# Mutating a nanobody against an LtfC/p132/Gp6 beta-sandwich domain-containing protein

Target sequence: MTATWRKQEPDVIPLTLWAGEDFVRELVFDGLVGGIPADSTITLKLFDGTGPDAAEIGSWPASIVGTDVKWSVDHAVADAIPTPGGYRLMMTVPNPGTPSNPTVERCLALGKLVRK

Starting nanobody, numbered sequentially like the target rather than by an antibody scheme: QVQLQESGGGLVQPGGSLRLSCAASGSISKIFIMGWYRQAPGKQREQVATITSNGRAKYADSVKGRFTISRDNAKNTVYLQMNSLKPEDTAVYYCNAIYETIGGYTENSWGQGTQVTVSS

Predicted starting complex, target first:
């Protein structure tokens, strides 16, 4: 007998903060049924490490307009985030009809947070 | 808007102790990191100590073993216990916080500073 768990794994890639620059980034949703469900959120959560006990040190929600997912964070804020650290790109999607689990949360990407 | 209020600075003899406090107030969802920085005349501002919400502290090498940072999350307050003070610790000490606003954004705020003078 064979049973497998089906899950899309998050991308594992580093995220670089460039000293003195605003953090301006865009998430490209491509290749599949296109929409971001209404009332979804997409947030870069920043941590002081990559392990499960790392403390959250920042939370940068994206601006979502249709399928456009963008960040614009002032360099004074971005420069204050300590590095090296970690991040998780977290999406929440409303889960109506399920009072015990009213949103579904999914990690889209994670990795090391570095500064150059 | 978030305001940081430092207190506890002053004049102290070498070998003495001071305890700095910094309270954050305003529209805050949570505070990610609090810390202390200092600037002596003619020098650049330098990090002294930082502490995360789960109590993980980092210290500048020049203060390790002499200074202790602590945090009261319920009061949004950070403390710096400064022992065995030396003349080279003389500076204006600034509180810094990285926090989440009620709107969900991450912001960075500085206090106005408190003078610490170590002199015989």
């Amino acid at each position: 007998m064979t049973a497998t768990w089906r899950k899309q794994e998050p991308d594992v890639i580093p995220l670089t903060l460039w000293a003195g620059e605003d953090f301006v980034r865009e998430l490209v949703f491509d290749g599949l049924v296109g929409g971001i469900p209404a009332d979804s959120t997409i947030t870069l959560k920043l941590f002081d490490g990559t392990g499960p006990d790392a403390a959250e040190i920042g939370s940068w929600p994206a601006s979502i307009v249709g399928t456009d997912v963008k960040w614009s964070v002032d360099h004074a804020v971005a420069d204050a985030i300590p590095t090296p650290g970690g991040y998780r790109l977290m999406m929440t999607v409303p889960n109506p009809g399920t009072p015990s689990n009213p949103t579904v949360e999914r990690c889209l990407a994670l990795g090391k947070l570095v500064r150059k | 808007q978030v305001q940081l209020q430092e207190s506890g600075g002053g004049l102290v003899q070498p070998g003495g102790s001071l305890r700095l406090s910094c309270a954050a107030s305003g529209s805050i969802s949570k505070i990610f990191i609090m810390g202390w920085y200092r600037q002596a005349p003619g020098k650049q501002r330098e990090q002294v100590a930082t502490i995360t919400s789960n109590g993980r502290a980092k210290y500048a090498d020049s203060v390790k073993g002499r200074f202790t940072i602590s945090r009261d999350n319920a009061k949004n307050t950070v403390y710096l216990q400064m022992n065995s003070l030396k003349p080279e610790d003389t500076a204006v000490y600034y509180c810094n916080a990285i926090y989440e606003t009620i709107g969900g954004y991450t912001e960075n705020s500085w206090g106005q500073g408190t003078q610490v003078t170590v002199s015989s």

Every structure and binding outcome here comes from computation, and nothing has been measured.

## Ile33→Leu

The first candidate alters the binder's CDR1, where Ile33 rests against the target's Ile57 and Pro82. Were the binder to take on Ile33→Leu, the predicted result would be essentially no change in binding. Leucine keeps Pro82 but loses Ile57, while the binder's Arg56 gains a hydrogen bond to the target's Asp53 backbone, so loss and gain may cancel. The starting design remains the template, the best design so far.

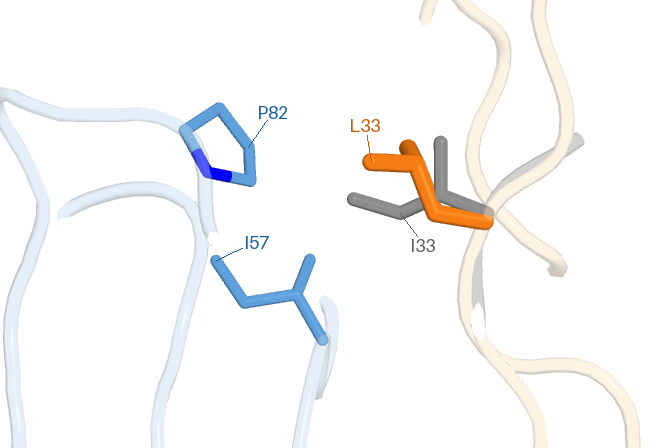
Ile33→Leu beside the target's Ile57 and Pro82, with the old side chain gray, the new one orange and target residues blue. In every panel, a dashed line is a polar contact in that particular model; some don't hold up in repeat predictions, and the text doesn't count them.

## Ile98→Leu + Gly103→Ser + Asn108→Met

In CDR3, Ile98 and Asn108 both lie against the target's helical Ala80, and Gly103 has no steady partner. If these mutations go ahead, the template is predicted to be far outperformed. Leu98 keeps Ala80, Ser103 stays free, and Met108 grazes the target's Ala76, Val77 and Ala80. In CDR2, Thr52 and Asn54 gain hydrogen bonds to the target's Asp48, and Thr52 meets its Ile57. Methionine may suit the nonpolar helix face, but no single mutation can be credited. This candidate becomes the template.

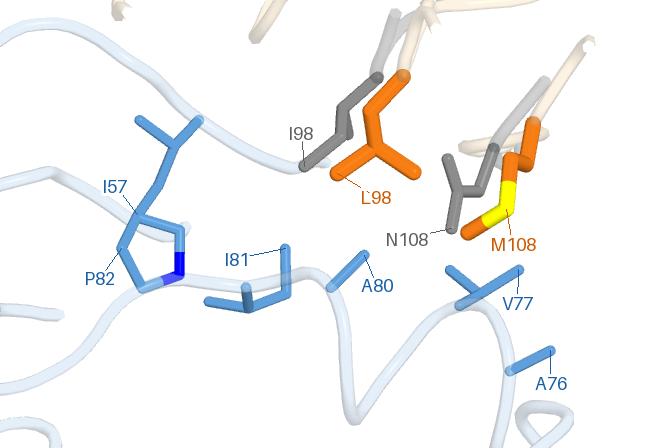
Ile98→Leu and Asn108→Met with the target's Ala76, Val77, Ala80 and neighbors.

## Phe32→Tyr

The binder's Phe32 lies along the target's Glu56, Ile57, Gly58 and Ser59. Under Phe32→Tyr, predicted binding is worse. Tyrosine keeps most of that stretch but misses Ser59. Its hydroxyl adds length and polarity without gaining a hydrogen bond, which may explain the cost. Phenylalanine stays.

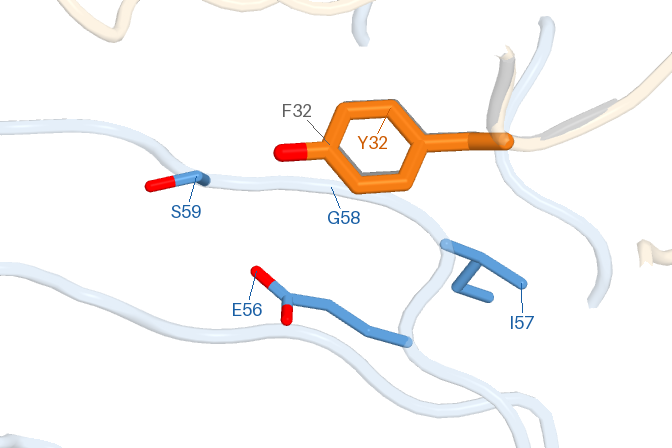
Phe32→Tyr along the target's Glu56 to Ser59.

## Asn54→Asp

The binder's Asn54 hydrogen-bonds to the target's Asp48 and Asp53 backbone, and touches its Ala55. Modelled binding by the Asn54→Asp variant trails the template's by a wide margin, and no reliable complex emerges. Aspartate is similar in shape, but it lacks the amide's hydrogen-bond donor and brings negative charge to an acidic loop. Both probably hurt, and asparagine is retained.

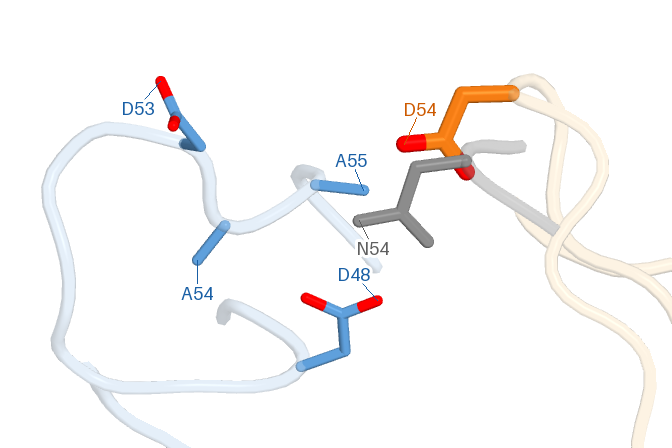
Asn54→Asp near the target's Asp48, Asp53 and Ala55.

## Ile33→Phe + Asn54→Tyr + Leu98→Glu

The binder's Ile33 and Leu98 cover the target's nonpolar Ile57, Pro82 and Ala80, while Asn54 bonds to the acidic loop. Were the binder to adopt these mutations, the expected result would be a large loss of binding. The model cannot place this candidate with confidence. The rings may crowd the interface, and glutamate may bury a charge, but these effects cannot be separated. The template is unchanged.

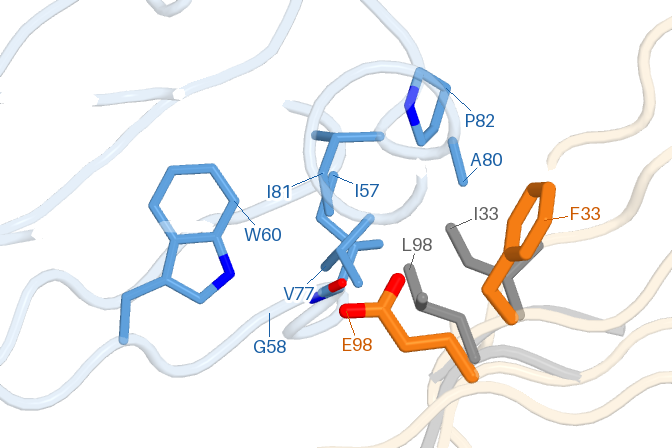
Ile33→Phe and Leu98→Glu, laid onto the earlier design's pose, near the target's Ile57, Ala80 and Pro82.

## Thr52→Gly + Ser53→Gly + Tyr105→Leu

The binder's Thr52 engages the target's Asp48 and Ile57, Ser53 brushes its Ala55, and Tyr105 leans on its Pro61. If these mutations are made, the template is predicted to be much the better binder. The docking becomes uncertain. Adjacent glycines remove threonine's contacts and could loosen CDR2, though Leu105 may also contribute. None is kept.

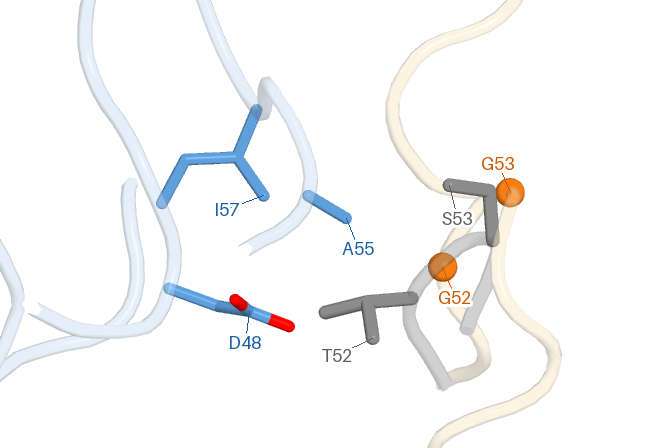
Thr52→Gly and Ser53→Gly near the target's Asp48, Ala55 and Ile57.

## Thr52→Ser

The binder's Thr52 offers a hydroxyl to the target's Asp48 and also packs against its Ile57. Under Thr52→Ser, computed binding is worse. Serine preserves the hydrogen bond but loses Ile57, and the binder's Asn54 lets go of Asp48. A new contact between the binder's Met108 and the target's Ala76 does not compensate. Threonine's methyl group seems to matter, and threonine stays.

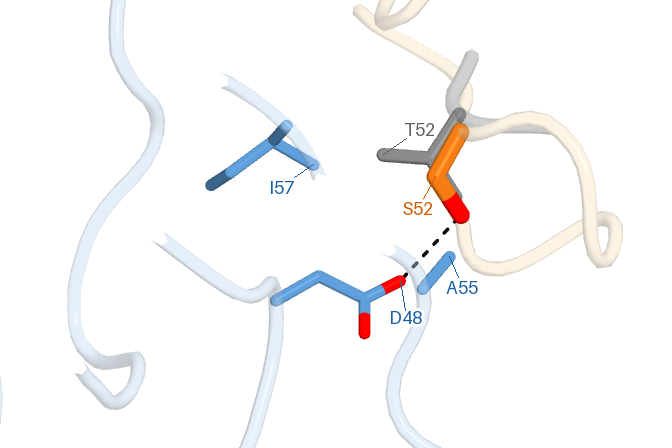
Thr52→Ser with the target's Asp48, Ala55 and Ile57.

## Thr52→Asn + Lys58→Leu + Tyr105→Trp

Besides Thr52 at the target's Asp48 and Ile57, this candidate changes the binder's Lys58, which lies on the target's Pro82 and bonds to its Thr83 backbone, and Tyr105, at its Pro61. Predicted binding by this variant falls far behind the template's. With no dependable complex to inspect, lost hydrogen bonds and tryptophan's bulk are both possible causes. The template holds.

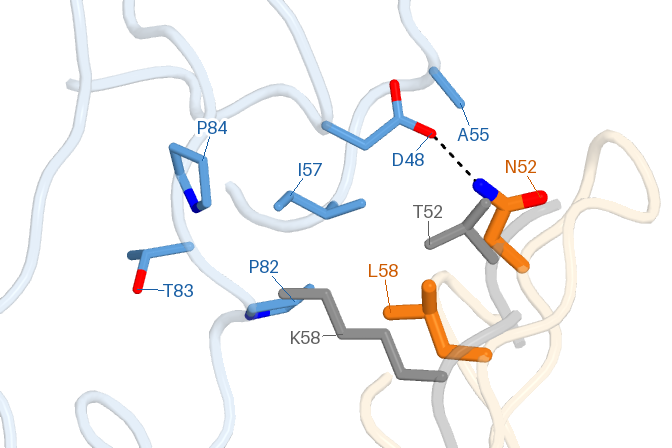
Thr52→Asn and Lys58→Leu near the target's Asp48, Ile57, Pro82 and Thr83.

## Tyr105→Asp

In CDR3, Tyr105 rests on the target's Pro61. Were the binder to take on Tyr105→Asp, the predicted result would be an improvement in binding. Aspartate touches the same proline and gains no partner, so the contacts do not explain the change, although the ring is evidently dispensable. This candidate is the new template.

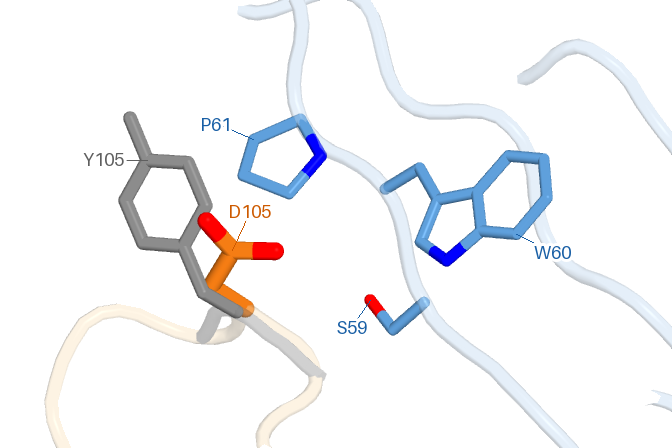
Tyr105→Asp beside the target's Ser59, Trp60 and Pro61.

## Phe32→Trp

In this template, the binder's Phe32 covers the target's Glu56, Ile57 and Gly58. If Phe32→Trp goes ahead, the template is expected to be the better binder by far. No convincing arrangement is found. Together with the tyrosine result, this suggests little room for anything larger than phenylalanine, which remains.

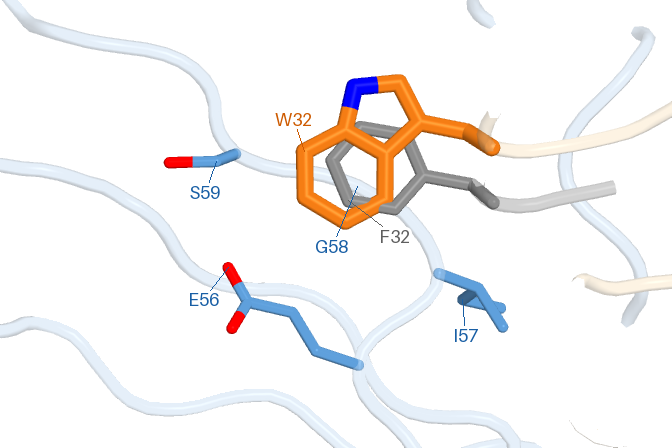
Phe32→Trp along the target's Glu56 to Ser59.

## Ser53→Arg

The binder's Ser53 only skims the target's Ala55. Under Ser53→Arg, modelled binding is worse. A positive charge might seem suited to the acidic loop, but arginine finds no lasting partner. It apparently trades a light contact for an unused flexible chain, and it is dropped.

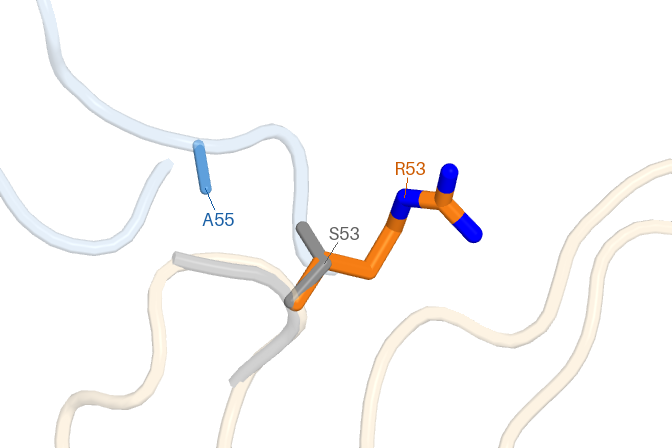
Ser53→Arg near the target's Ala55.

## Thr52→Met + Asp105→Glu + Thr106→Val

The binder's Thr52 holds the target's Asp48 and Ile57, and Asp105 touches its Pro61. Thr106 bonds through both backbone and side chain to the target's Ser59 backbone, and packs against its Val77. Computed binding by this variant lags far behind the template's, with no trustworthy placement. Removing both hydrogen-bonding hydroxyls is a plausible cause, though no mutation is isolated. All are discarded.

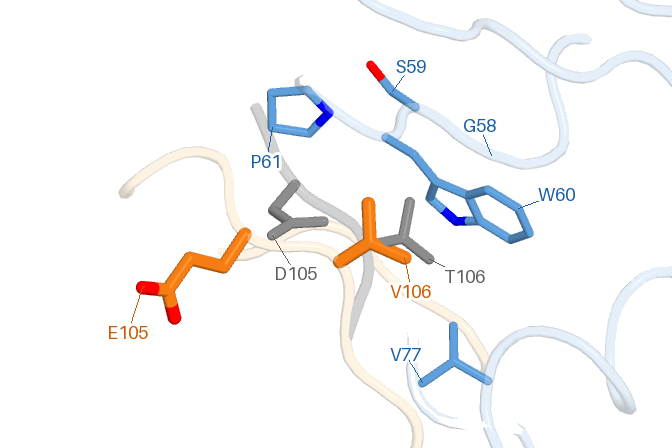
Thr106→Val and Asp105→Glu near the target's Ser59, Pro61 and Val77.

## Thr52→Asn

This candidate changes only the binder's Thr52, which bonds to the target's Asp48 and packs against Asp48 and Ile57. Were the binder to take on Thr52→Asn, the predicted result would be a large loss of binding. Asparagine keeps the bond but neither packing contact. The binder's Arg56 shifts from the target's Asp48 toward its Asp53 backbone, and the binder's Lys58 releases the target's Pro82 and Thr83. CDR2 appears to be displaced, so threonine stays.

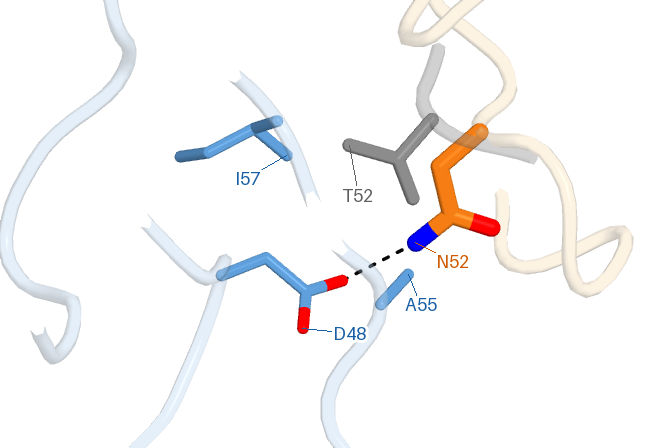
Thr52→Asn with the target's Asp48, Ala55 and Ile57.

## Lys58→Leu

The binder's Lys58 lies across the target's Pro82 and hydrogen-bonds to its Thr83 backbone. If Lys58→Leu goes ahead, the template is predicted to be roughly matched. Leucine gives up the bond but keeps Pro82, suggesting that nonpolar contact is enough here. Thr52→Asn thus looks the likelier cause of the earlier result that included both. The template keeps lysine.

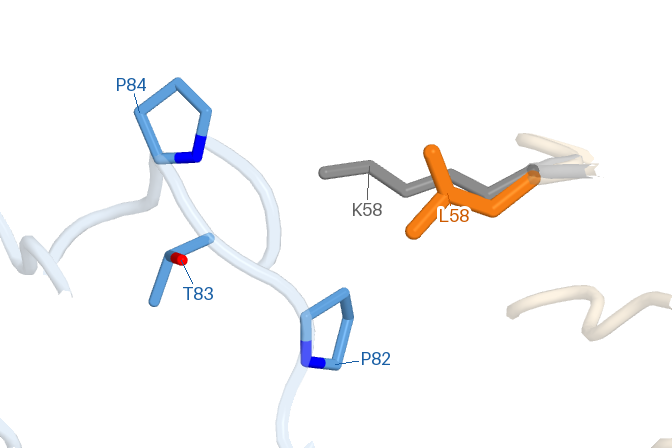
Lys58→Leu by the target's Pro82, Thr83 and Pro84.

## Thr52→Ile

The binder's Thr52 combines a hydrogen bond to the target's Asp48 with packing on Asp48 and Ile57. Under Thr52→Ile, predicted binding is worse. Isoleucine still touches Asp48 but cannot bond to it, and it loses Ile57. The binder's Asn54 and Lys58 also lose their bonds to the target's backbone. Serine, asparagine and isoleucine all fall short, so the site probably needs threonine's hydroxyl and compact branched shape together. The template stands.

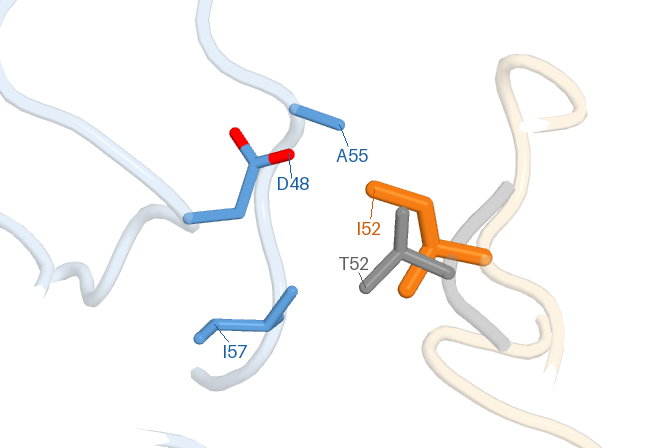
Thr52→Ile with the target's Asp48, Ala55 and Ile57.

## Phe32→Leu + Glu100→Pro + Thr106→Ile

The binder's Phe32 covers the target's Glu56 to Gly58, Glu100 sits near the like-charged Glu56 of the target, and Thr106 engages its Ser59 and Val77. Modelled binding by this variant is far below the template's, and its position is uncertain. Any relief of repulsion may be outweighed by losing the ring and hydroxyl, or by proline reshaping CDR3. Nothing is carried forward.

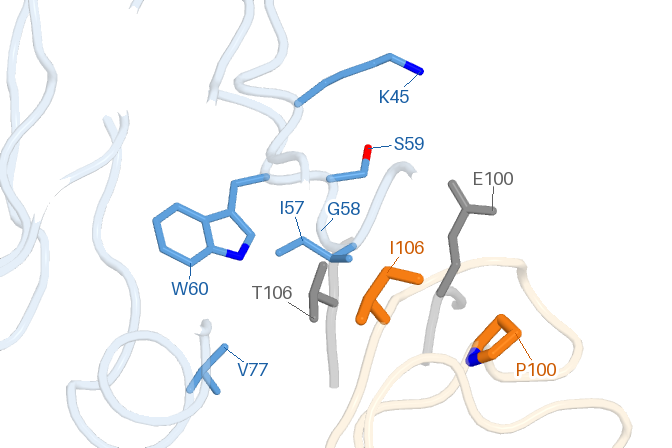
Thr106→Ile and Glu100→Pro near the target's Ile57, Ser59 and Val77.

## Ile33→Val

The binder's Ile33 still rests against the target's Ile57 and Pro82. Were the binder to adopt Ile33→Val, the expected result would be an improvement in binding. Valine keeps both contacts, and the binder's Met108 settles against the target's Ala76. That contact also appears in candidates that fare worse, so it cannot be the whole explanation. Valine may fit more easily by being smaller while retaining the branch near the backbone that leucine lacks. This candidate becomes the template.

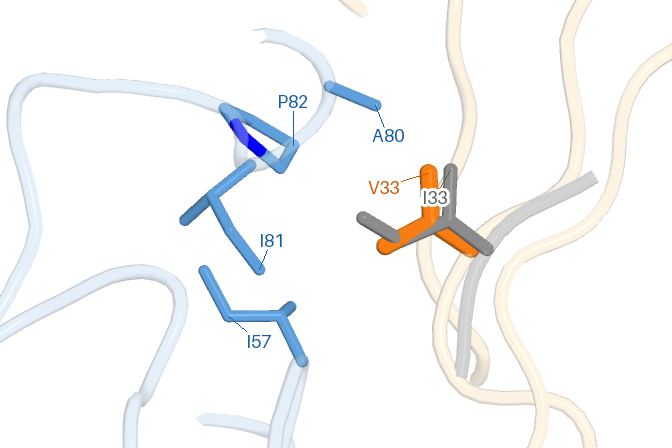
Ile33→Val with the target's Ile57, Ala80, Ile81 and Pro82.

## Ser53→Lys + Arg56→Gly + Gly104→Ser

The binder's Ser53 brushes the target's Ala55, Arg56 packs against its Asp48 and bonds to that residue's backbone, and Gly104 makes a backbone hydrogen bond to its Ser59. If these mutations go ahead, the template is predicted to remain the better binder. Ser104 keeps the bond, but neither Lys53 nor Gly56 holds a steady contact. The cost probably arises in CDR2, though its source is not isolated. The template is retained.

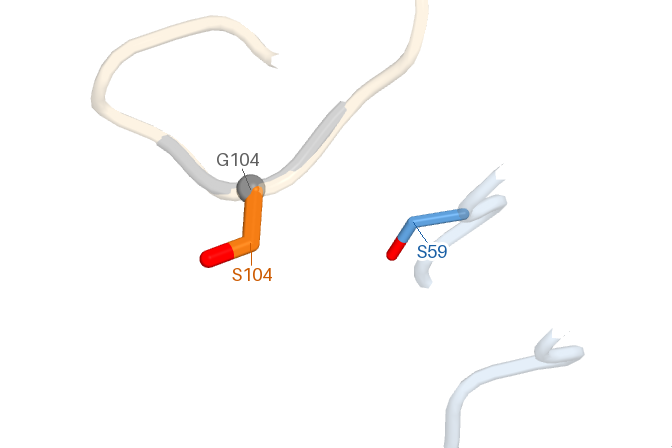
Gly104→Ser beside the target's Ser59.

## Thr50→Ile

The binder's Thr50 just reaches the target's Pro82. Under Thr50→Ile, computed binding is essentially unaffected. Isoleucine packs more fully against the proline, but this seems to add little where the binder's Val33 and Lys58 already cover it. Threonine stays.

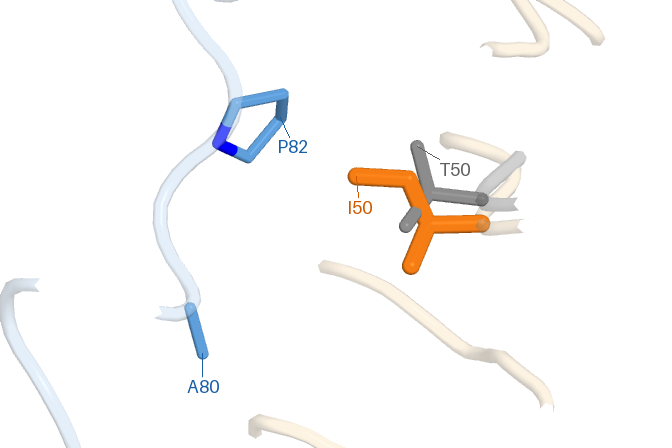
Thr50→Ile near the target's Ala80 and Pro82.

## The best design

The best design carries Ile33→Val + Ile98→Leu + Gly103→Ser + Tyr105→Asp + Asn108→Met. It is predicted to bind far better than the starting nanobody, with a confidently modelled interface.

Final sequence: QVQLQESGGGLVQPGGSLRLSCAASGSISKIFVMGWYRQAPGKQREQVATITSNGRAKYADSVKGRFTISRDNAKNTVYLQMNSLKPEDTAVYYCNALYETISGDTEMSWGQGTQVTVSS

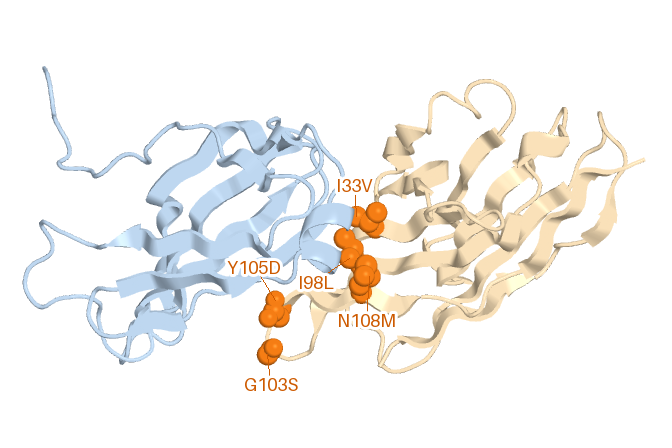
The whole final complex, with the target pale blue, the binder pale orange and side chains that differ from the start as orange spheres.

## What this target wants from a binder

At the target's acidic loop, the predictions favor compact hydrogen-bond donors: the binder's Thr52, bridging the target's Asp48 and Ile57, and Asn54, bonding to its Asp53 backbone. The binder's Arg56 also holds Asp48, and its Lys30 forms a salt bridge with the target's Glu56, though neither is tested alone.

Along the target's strand, the predictions favor phenylalanine at binder position 32. The binder's Gly104 and Thr106 bond to the target's Ser59, and threonine looks worth keeping, although it is only replaced in combinations. Beside the target's Pro61, aspartate is preferred to tyrosine at binder position 105.

The target's nonpolar patch appears to suit aliphatic side chains, with the binder's Val33 on Ile57 and Pro82, Leu98 on Ala80 and Ile81, and Met108 on Ala76. Binder positions 50 and 58 tolerate isoleucine and leucine, respectively, without gain.

On the binder, the predictions argue against larger rings at position 32, replacing Thr52, long basic side chains at 53 and negative charge at 54.